The target is the Amphi-Trp domain-containing protein from Mycobacteriales.

Target sequence: MKKPGKLLKSKATFTRDELANLLEDLAARVRDGELTLGQGKGQVSMDLPETFTVEMEVQNTGKRVLKRELELEIEWPIEADGTPLEGRDPRAGFTVN

Starting antibody Fv, numbered sequentially along each chain: VH: QVQLQESGAELMKPGASVKLSCKTSGYTFTSYAIEWLKQRPGHGLEWVGEIRPKNGKTKYNEKFKGRATFTADTSSNMAYMQLSSLTTEDSAIYYCARKDPELAYAMDYWGQGTSVTVSS VL: DIVMTQSPSSLSVSAGEKVTLSCKSSQSLFLYLLMENLLAWYQQKPGQAPKLLIYGASSRYSGVPDRFTGSGSGTDFTLTISSVQAEDLAVYYCQNTKSTPLTFGAGTKLELK

Computed backbone of the complex, before any changes:
Amino acid sequence: MKKPGKLLKSKATFTRDELANLLEDLAARVRDGELTLGQGKGQVSMDLPETFTVEMEVQNTGKRVLKRELELEIEWPIEADGTPLEGRDPRAGFTVN
Amino acid sequence: QVQLQESGAELMKPGASVKLSCKTSGYTFTSYAIEWLKQRPGHGLEWVGEIRPKNGKTKYNEKFKGRATFTADTSSNMAYMQLSSLTTEDSAIYYCARKDPELAYAMDYWGQGTSVTVSS
Amino acid sequence: DIVMTQSPSSLSVSAGEKVTLSCKSSQSLFLYLLMENLLAWYQQKPGQAPKLLIYGASSRYSGVPDRFTGSGSGTDFTLTISSVQAEDLAVYYCQNTKSTPLTFGAGTKLELK
Repeated sequence: MKKPGKLLKSKATFTRDELANLLEDLAARVRDGELTLGQGKGQVSMDLPETFTVEMEVQNTGKRVLKRELELEIEWPIEADGTPLEGRDPRAGFTVN
Repeated sequence: QVQLQESGAELMKPGASVKLSCKTSGYTFTSYAIEWLKQRPGHGLEWVGEIRPKNGKTKYNEKFKGRATFTADTSSNMAYMQLSSLTTEDSAIYYCARKDPELAYAMDYWGQGTSVTVSS
Repeated sequence: DIVMTQSPSSLSVSAGEKVTLSCKSSQSLFLYLLMENLLAWYQQKPGQAPKLLIYGASSRYSGVPDRFTGSGSGTDFTLTISSVQAEDLAVYYCQNTKSTPLTFGAGTKLELK
């Protein structure tokens, strides 16, 4: 059975330019098909599939202070070891150890 | 004891093709990319490209695209570079190296180098 | 392509002296995903393959003496050898590890008087 779990959590305040740089770095790694986040023992590496499910949501939230939240969710199916299952090739995940 | 052992020196004629090998041992071959590098006196180190043995994915320096071909054989832990249409400017020492993402993508282990000489 | 510029091209010093080698990149090597500068330093002795000295601009690779110190960020990096030893005769290369094509500086040749 696959156990869901949080592999990495990070929070920081970014200026506009820093946010742009982060997104550009992410885009380059997506093109490479491999993504590594975090540092030291908290580092998470993942292989990326050819295709992704992408969901984008914008909402206003907050009790005391009204906030606008932009959420980008990128997901793909995986085997128990984190190996991507290609949605277009049913054999993609069956031979990976 | 991570080791990358490269094939022996090659004497070639212009227009020929050469295939260099890189035998790896002491680590899980499919877990790391293999980089190929060229070193000529007066021109320093030049990246030829890389192969990821796990999935066979390759990247090539545009200067070599169309002439260089990388392959990997995971049953023998061997990486190969074939270079075609040789000219005297291809005379160099060629290295294979392992790239480690946990070392900020540095190349932590290198082969001893293969000398290729192209002369008429 | 990221151009790596090293200076000086060669340097002649006496054993025990402190040396500082410069490496500049044409684009920032800082990667926000890792919060690291993706810059490596290699030592190549005559007749040998390069050996990794420094990764992530400032982290010493296993077995590298602590007289070797990498520093800098963004586009400006240095390798400092606090007290040069006879065995440090080599060419030193910096390398862009951030983006392809992976590019190297032209090297700094360290000679001992």

Every structure and binding outcome here is a computed prediction, and nothing has been measured.

## Step 1: VH Y105R

Swapped into the starting design, VH Y105R impairs predicted binding. The CDR-H3 tyrosine hydrogen-bonds to target T36, whereas the arginine variant cannot be placed reliably on the target. A flexible cation may be a poor replacement for the aromatic ring.

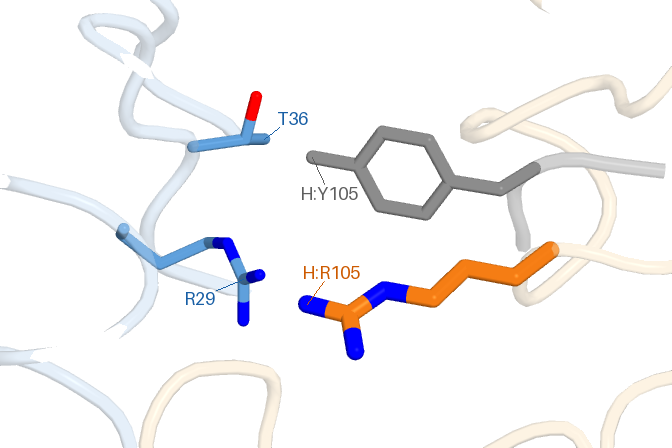
VH Y105R beside target R29 and T36, with the old side chain in gray, the new one in orange and target residues in blue. Each close-up shows one of several predicted models, with close polar atoms joined by dashes; the discussion ignores those that don't recur across predictions.

## Step 2: VH P101T

VH P101T is classed as affinity-enhancing in the prediction. The CDR-H3 proline only grazes target Q43, while threonine hydrogen-bonds to it through both backbone and side chain. Threonine supplies a hydroxyl and a backbone NH that proline lacks, which plausibly suits the glutamine's amide. This variant becomes the parent.

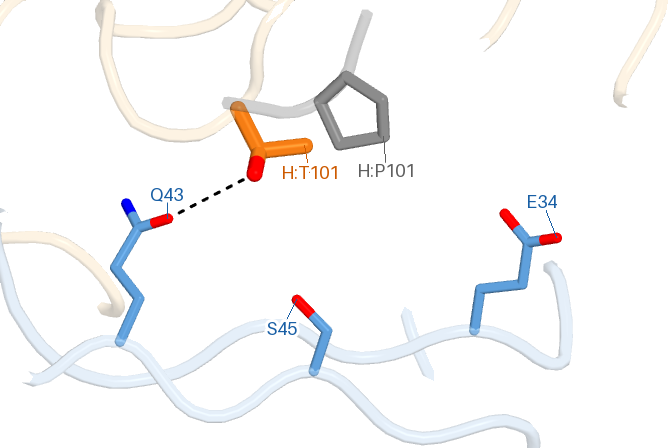
VH P101T with target E34, Q43 and S45.

## Step 3: VH R52I + VL L38F

The VH R52I + VL L38F variant loses much of its predicted affinity. In the parent, VH R52 in CDR-H2 packs against target E34 and forms a salt bridge with it, while VL L38 in CDR-L1 brushes target R29. The variant has no dependable binding pose. Isoleucine cannot pair with a carboxylate, but the bulkier phenylalanine could also be responsible.

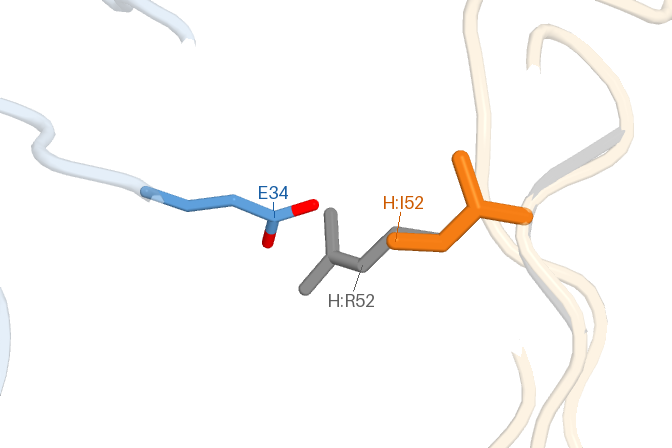
VH R52I near target E34, with the variant overlaid on the parent's pose.

## Step 4: VH K54R + VL L31N

With VH K54R + VL L31N, predicted binding goes up. In CDR-H2, a marginal lysine contact with target D47 becomes an arginine salt bridge. In CDR-L1, asparagine gives up leucine's packing against target D25 and R29, keeping only a light touch on D25.

Nearby, VL K98 trades a backbone hydrogen bond to target R29 for a salt bridge with target D25, and VH K59 comes close to R29's like charge. The new salt bridges may explain the gain, though neither substitution can be credited alone. Both carry forward.

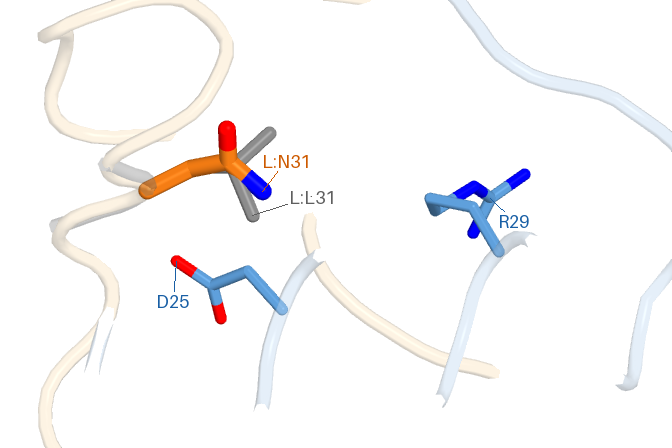
VL L31N with target D25 and R29.

## Step 5: VL E36Q

Modeling suggests that the binder roughly retains its affinity upon VL E36Q. Glutamate and glutamine both rest against target Q39, so charge seems to matter little at this CDR-L1 position. The parent keeps glutamate.

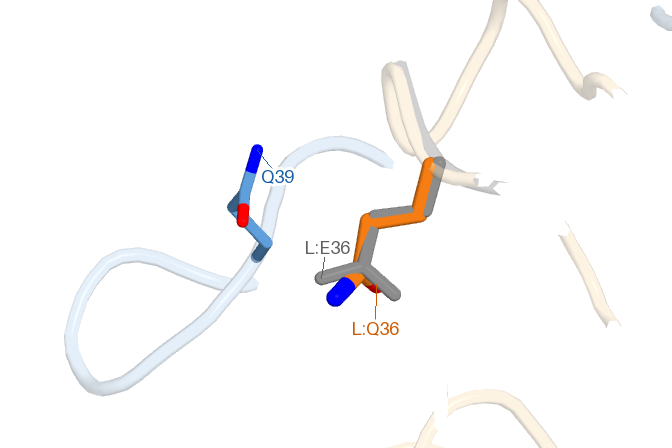
VL E36Q with target Q39.

## Step 6: VL N31E

For VL N31E, the predicted call is improved binding over the parent. Where asparagine skims target D25, glutamate packs against it and reaches target R29 to form a salt bridge. That charge pairing is the likely benefit.

Around R29, VH Y105 gains packing, VL K98 recovers its backbone hydrogen bond and VH K59 is no longer unfavorably close. VL L33 loses its packing against target L22. This variant is the new parent.

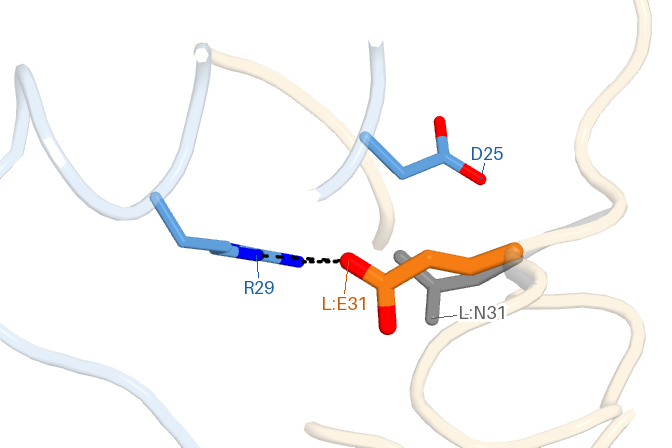
VL N31E with target D25 and R29.

## Step 7: VL L33A

Introduced into the parent, VL L33A weakens predicted binding. This CDR-L1 leucine lies against D25, L26 and R29 of the target's helix and L37 of its strand. Alanine keeps the main-chain hydrogen bond with target G38 but loses that packing, suggesting that the side chain's nonpolar bulk matters. VL E31 also ends up near the like-charged target D25.

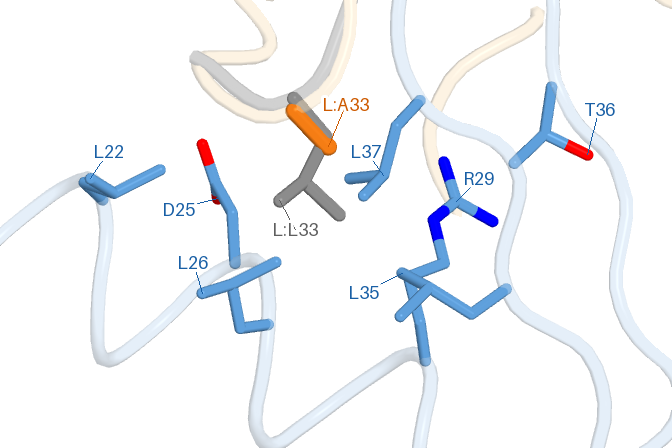
VL L33A among target L22, D25, L26, R29 and L35 to L37.

## Step 8: VL Y32H

VL Y32H is predicted to be affinity-reducing. The CDR-L1 tyrosine covers target F14, E18, N21 and L22. Histidine retains N21, L22 and the backbone hydrogen bond to target D25, but its smaller, more polar ring gives up F14 and E18, a likely source of the loss. Elsewhere, VL L33 regains target L22, while VH K59 stops packing against target D32.

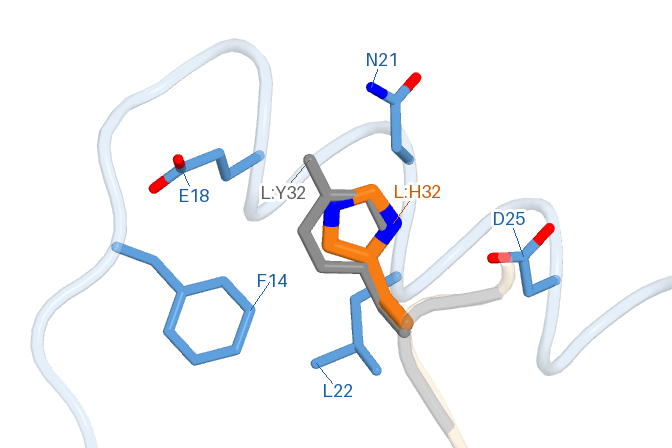
VL Y32H with target F14, E18, N21, L22 and D25.

## Step 9: VH Y105S

The VH Y105S variant suffers a large loss of predicted affinity. In this parent the tyrosine packs against target R29, whereas serine makes no lasting contact. VH E102 also loses its hydrogen bond to target Q43, and VL Y32 and VL E36 lose their packing against target F14 and Q39, respectively. Together with step 1, this suggests that neither length nor a hydroxyl can replace the ring.

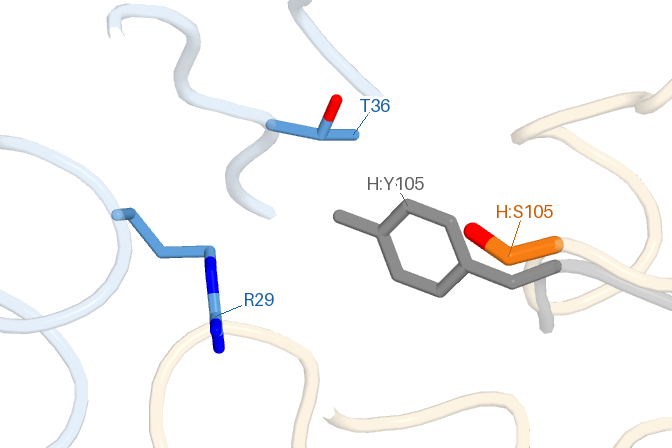
VH Y105S with target R29 and T36.

## Step 10: VH R52K

With VH R52K, predicted binding stays about where it is. Lysine reproduces both the packing and the salt bridge with target E34, so either long cation appears to serve. Arginine remains in the parent.

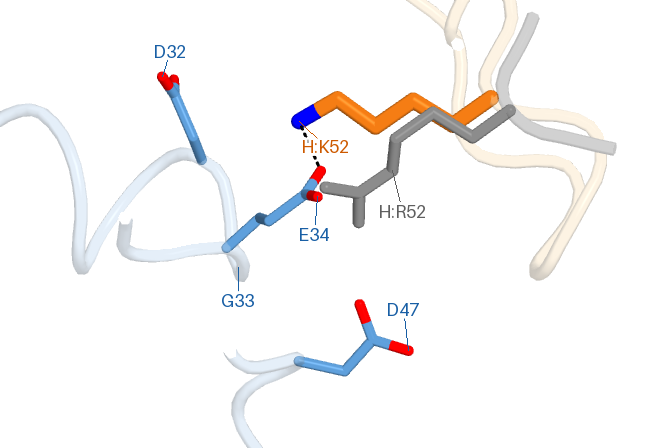
VH R52K with target D32, G33, E34 and D47.

## Step 11: VL E36N

Modeling indicates that affinity is largely preserved upon VL E36N. The shorter asparagine makes only faint contact with target Q39, against which glutamate packs, so this packing probably contributes little. The parent is unchanged.

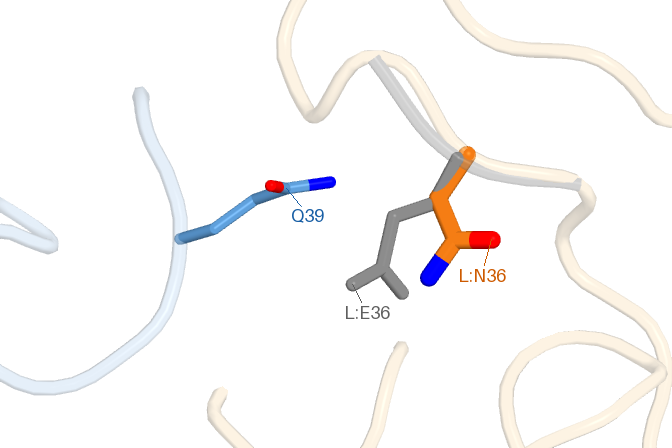
VL E36N with target Q39.

## Step 12: VL L33S

The prediction for VL L33S is weaker binding than the parent's. Serine merely brushes the surface that leucine packs against, and the main-chain hydrogen bond with target G38 disappears. A small polar group seems ill suited to the space by target L26 and L37. VL E31 again sits near target D25.

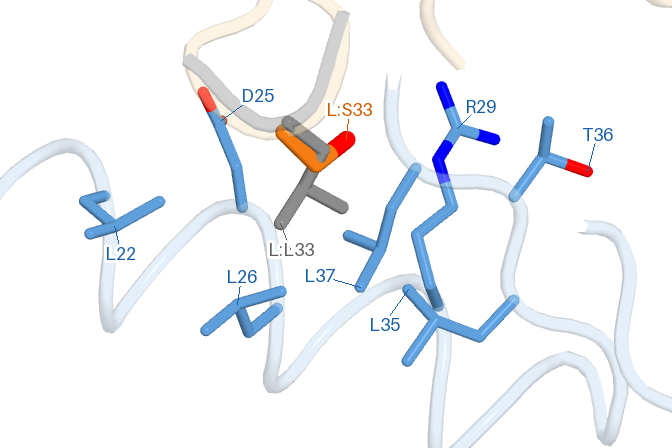
VL L33S among target L22, D25, L26, R29 and L35 to L37.

## Step 13: VH E102R + VL L34P

Placed in the parent, VH E102R + VL L34P severely impairs predicted binding, leaving no trustworthy pose. In the parent, the backbone of VH E102 in CDR-H3 hydrogen-bonds to target Q43. VL L34 in CDR-L1 packs against target T36 and hydrogen-bonds through its backbone to target Q39. Proline could distort that backbone, or the charge reversal could disturb CDR-H3, and the two effects cannot be separated.

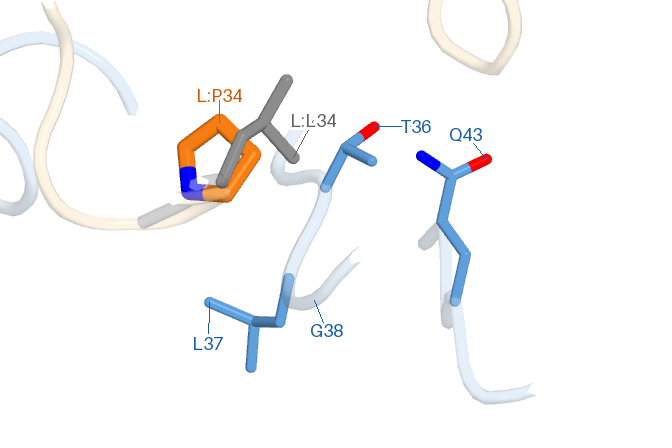
VL L34P with target T36, L37, G38 and Q43.

## Step 14: VL L33P

VL L33P is classed as affinity-reducing in the model. Proline keeps the hydrogen bond with target G38 and packs against target L22, D25 and L26, but its compact ring misses R29 and L37. VH Y105 trades its packing on target R29 for a hydrogen bond to target T36, and VH K57 gains one to the backbone of target D32. These apparently do not make up for leucine's reach.

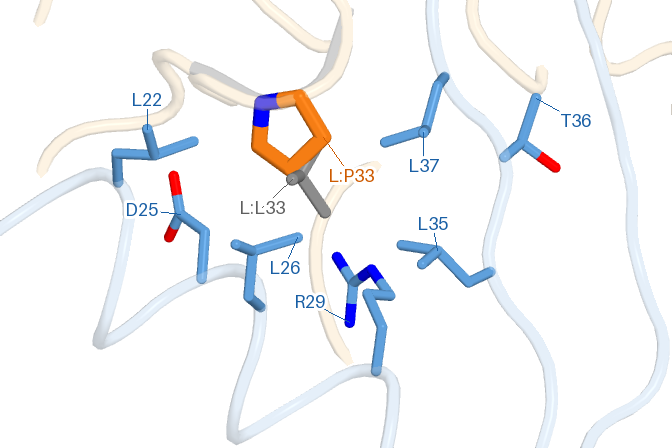
VL L33P among target L22, D25, L26, R29 and L35 to L37.

## Step 15: VL L33H

The VL L33H variant is predicted to lose a great deal of affinity. Histidine still packs against target D25, L26 and L37, but drops R29 and exchanges the hydrogen bond with target G38 for one to the backbone of T36. VH Y105 again leaves target R29. A flat, polar ring may fit this site poorly, although the contacts do not fully explain the size of the loss.

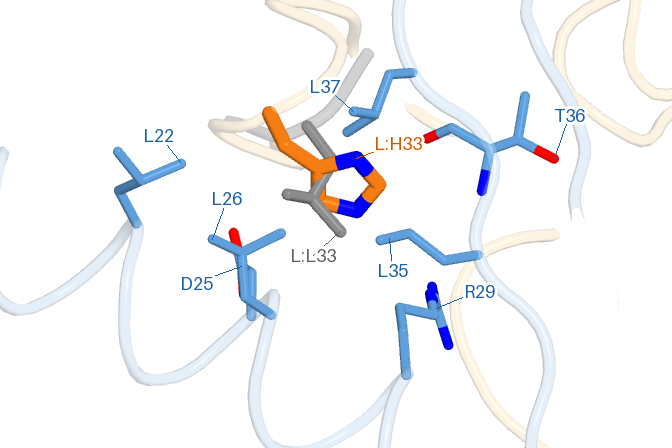
VL L33H among target L22, D25, L26, R29 and L35 to L37.

## Step 16: VL F30W + Y32R

With VL F30W + Y32R, predicted binding falls sharply, and the model settles on no reliable pose. In the parent's CDR-L1, F30 only skirts target D25, while Y32 spreads across target F14, E18, N21 and L22. Losing that broad aromatic contact would fit step 8, but the larger tryptophan may contribute too.

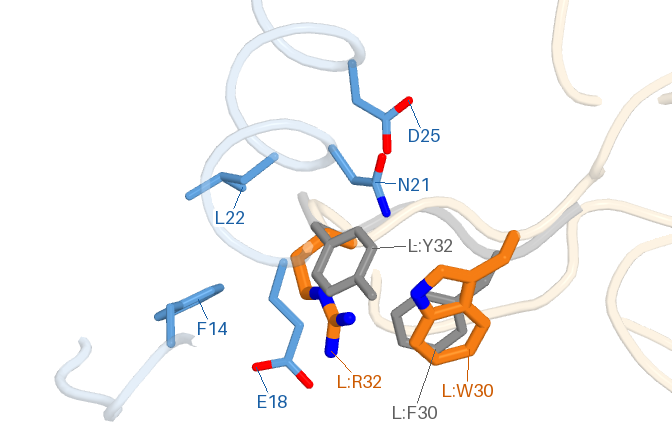
VL F30W + Y32R with target F14, E18, N21, L22 and D25.

## Step 17: VH R52Y + K59Y

Modeling suggests that the binder loses affinity upon VH R52Y + K59Y. The two CDR-H2 tyrosines preserve packing against target E34 and D32, respectively, and VH Y59 hydrogen-bonds to the backbone of D32. Both salt bridges are gone, however. This acidic patch appears to prefer cations, though each position's share is unknown.

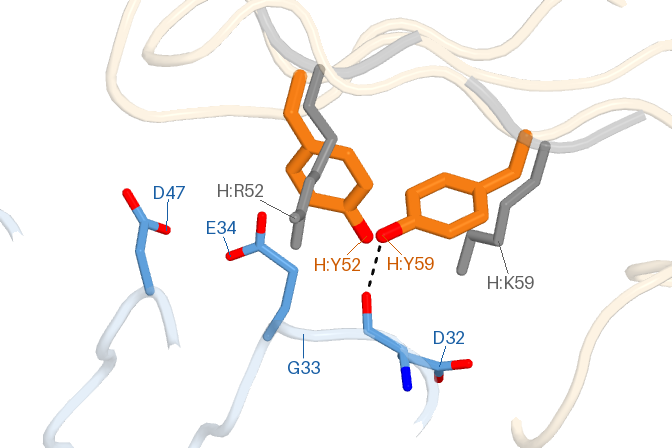
VH R52Y + K59Y with target D32, G33, E34 and D47.

## The resulting design

The best design is the parent from step 6, carrying VH K54R + P101T and VL L31E, the last reached through asparagine. Its predicted binding is far better than the starting design's, and its modeled interface is moderately confident.

Final sequence: VH: QVQLQESGAELMKPGASVKLSCKTSGYTFTSYAIEWLKQRPGHGLEWVGEIRPRNGKTKYNEKFKGRATFTADTSSNMAYMQLSSLTTEDSAIYYCARKDTELAYAMDYWGQGTSVTVSS VL: DIVMTQSPSSLSVSAGEKVTLSCKSSQSLFEYLLMENLLAWYQQKPGQAPKLLIYGASSRYSGVPDRFTGSGSGTDFTLTISSVQAEDLAVYYCQNTKSTPLTFGAGTKLELK

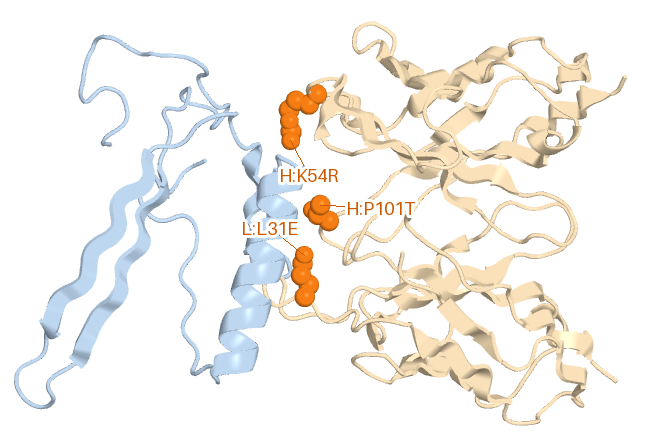
The final complex, with the target in pale blue, the binder in pale orange and side chains that differ from the start as orange spheres.

## What the target wants

The predictions favor a CDR-L1 that fits closely against the target's helix and neighboring strand. VL 32 prefers a large aromatic reaching target F14, and VL 33 prefers leucine against target L26 and L37. The backbone of VL 33 to 35 hydrogen-bonds to target G38 and Q39. Target R29 is best met by glutamate at VL 31 and tyrosine at VH 105, with VL K98 pairing with target D25.

Along the target's acidic E34, D47 and D32, the models favor cations: arginine or lysine at VH 52, arginine at VH 54 and lysine at VH 59. Threonine at VH 101 suits target Q43, while VL 36 tolerates glutamate, glutamine or asparagine.

The predictions argue against shrinking VL 33 or making it polar, giving up the tyrosines at VL 32 and VH 105, and stripping positive charge from CDR-H2. Proline at VL 34 and arginine at VH 102 are also suspect, though they are tested only together.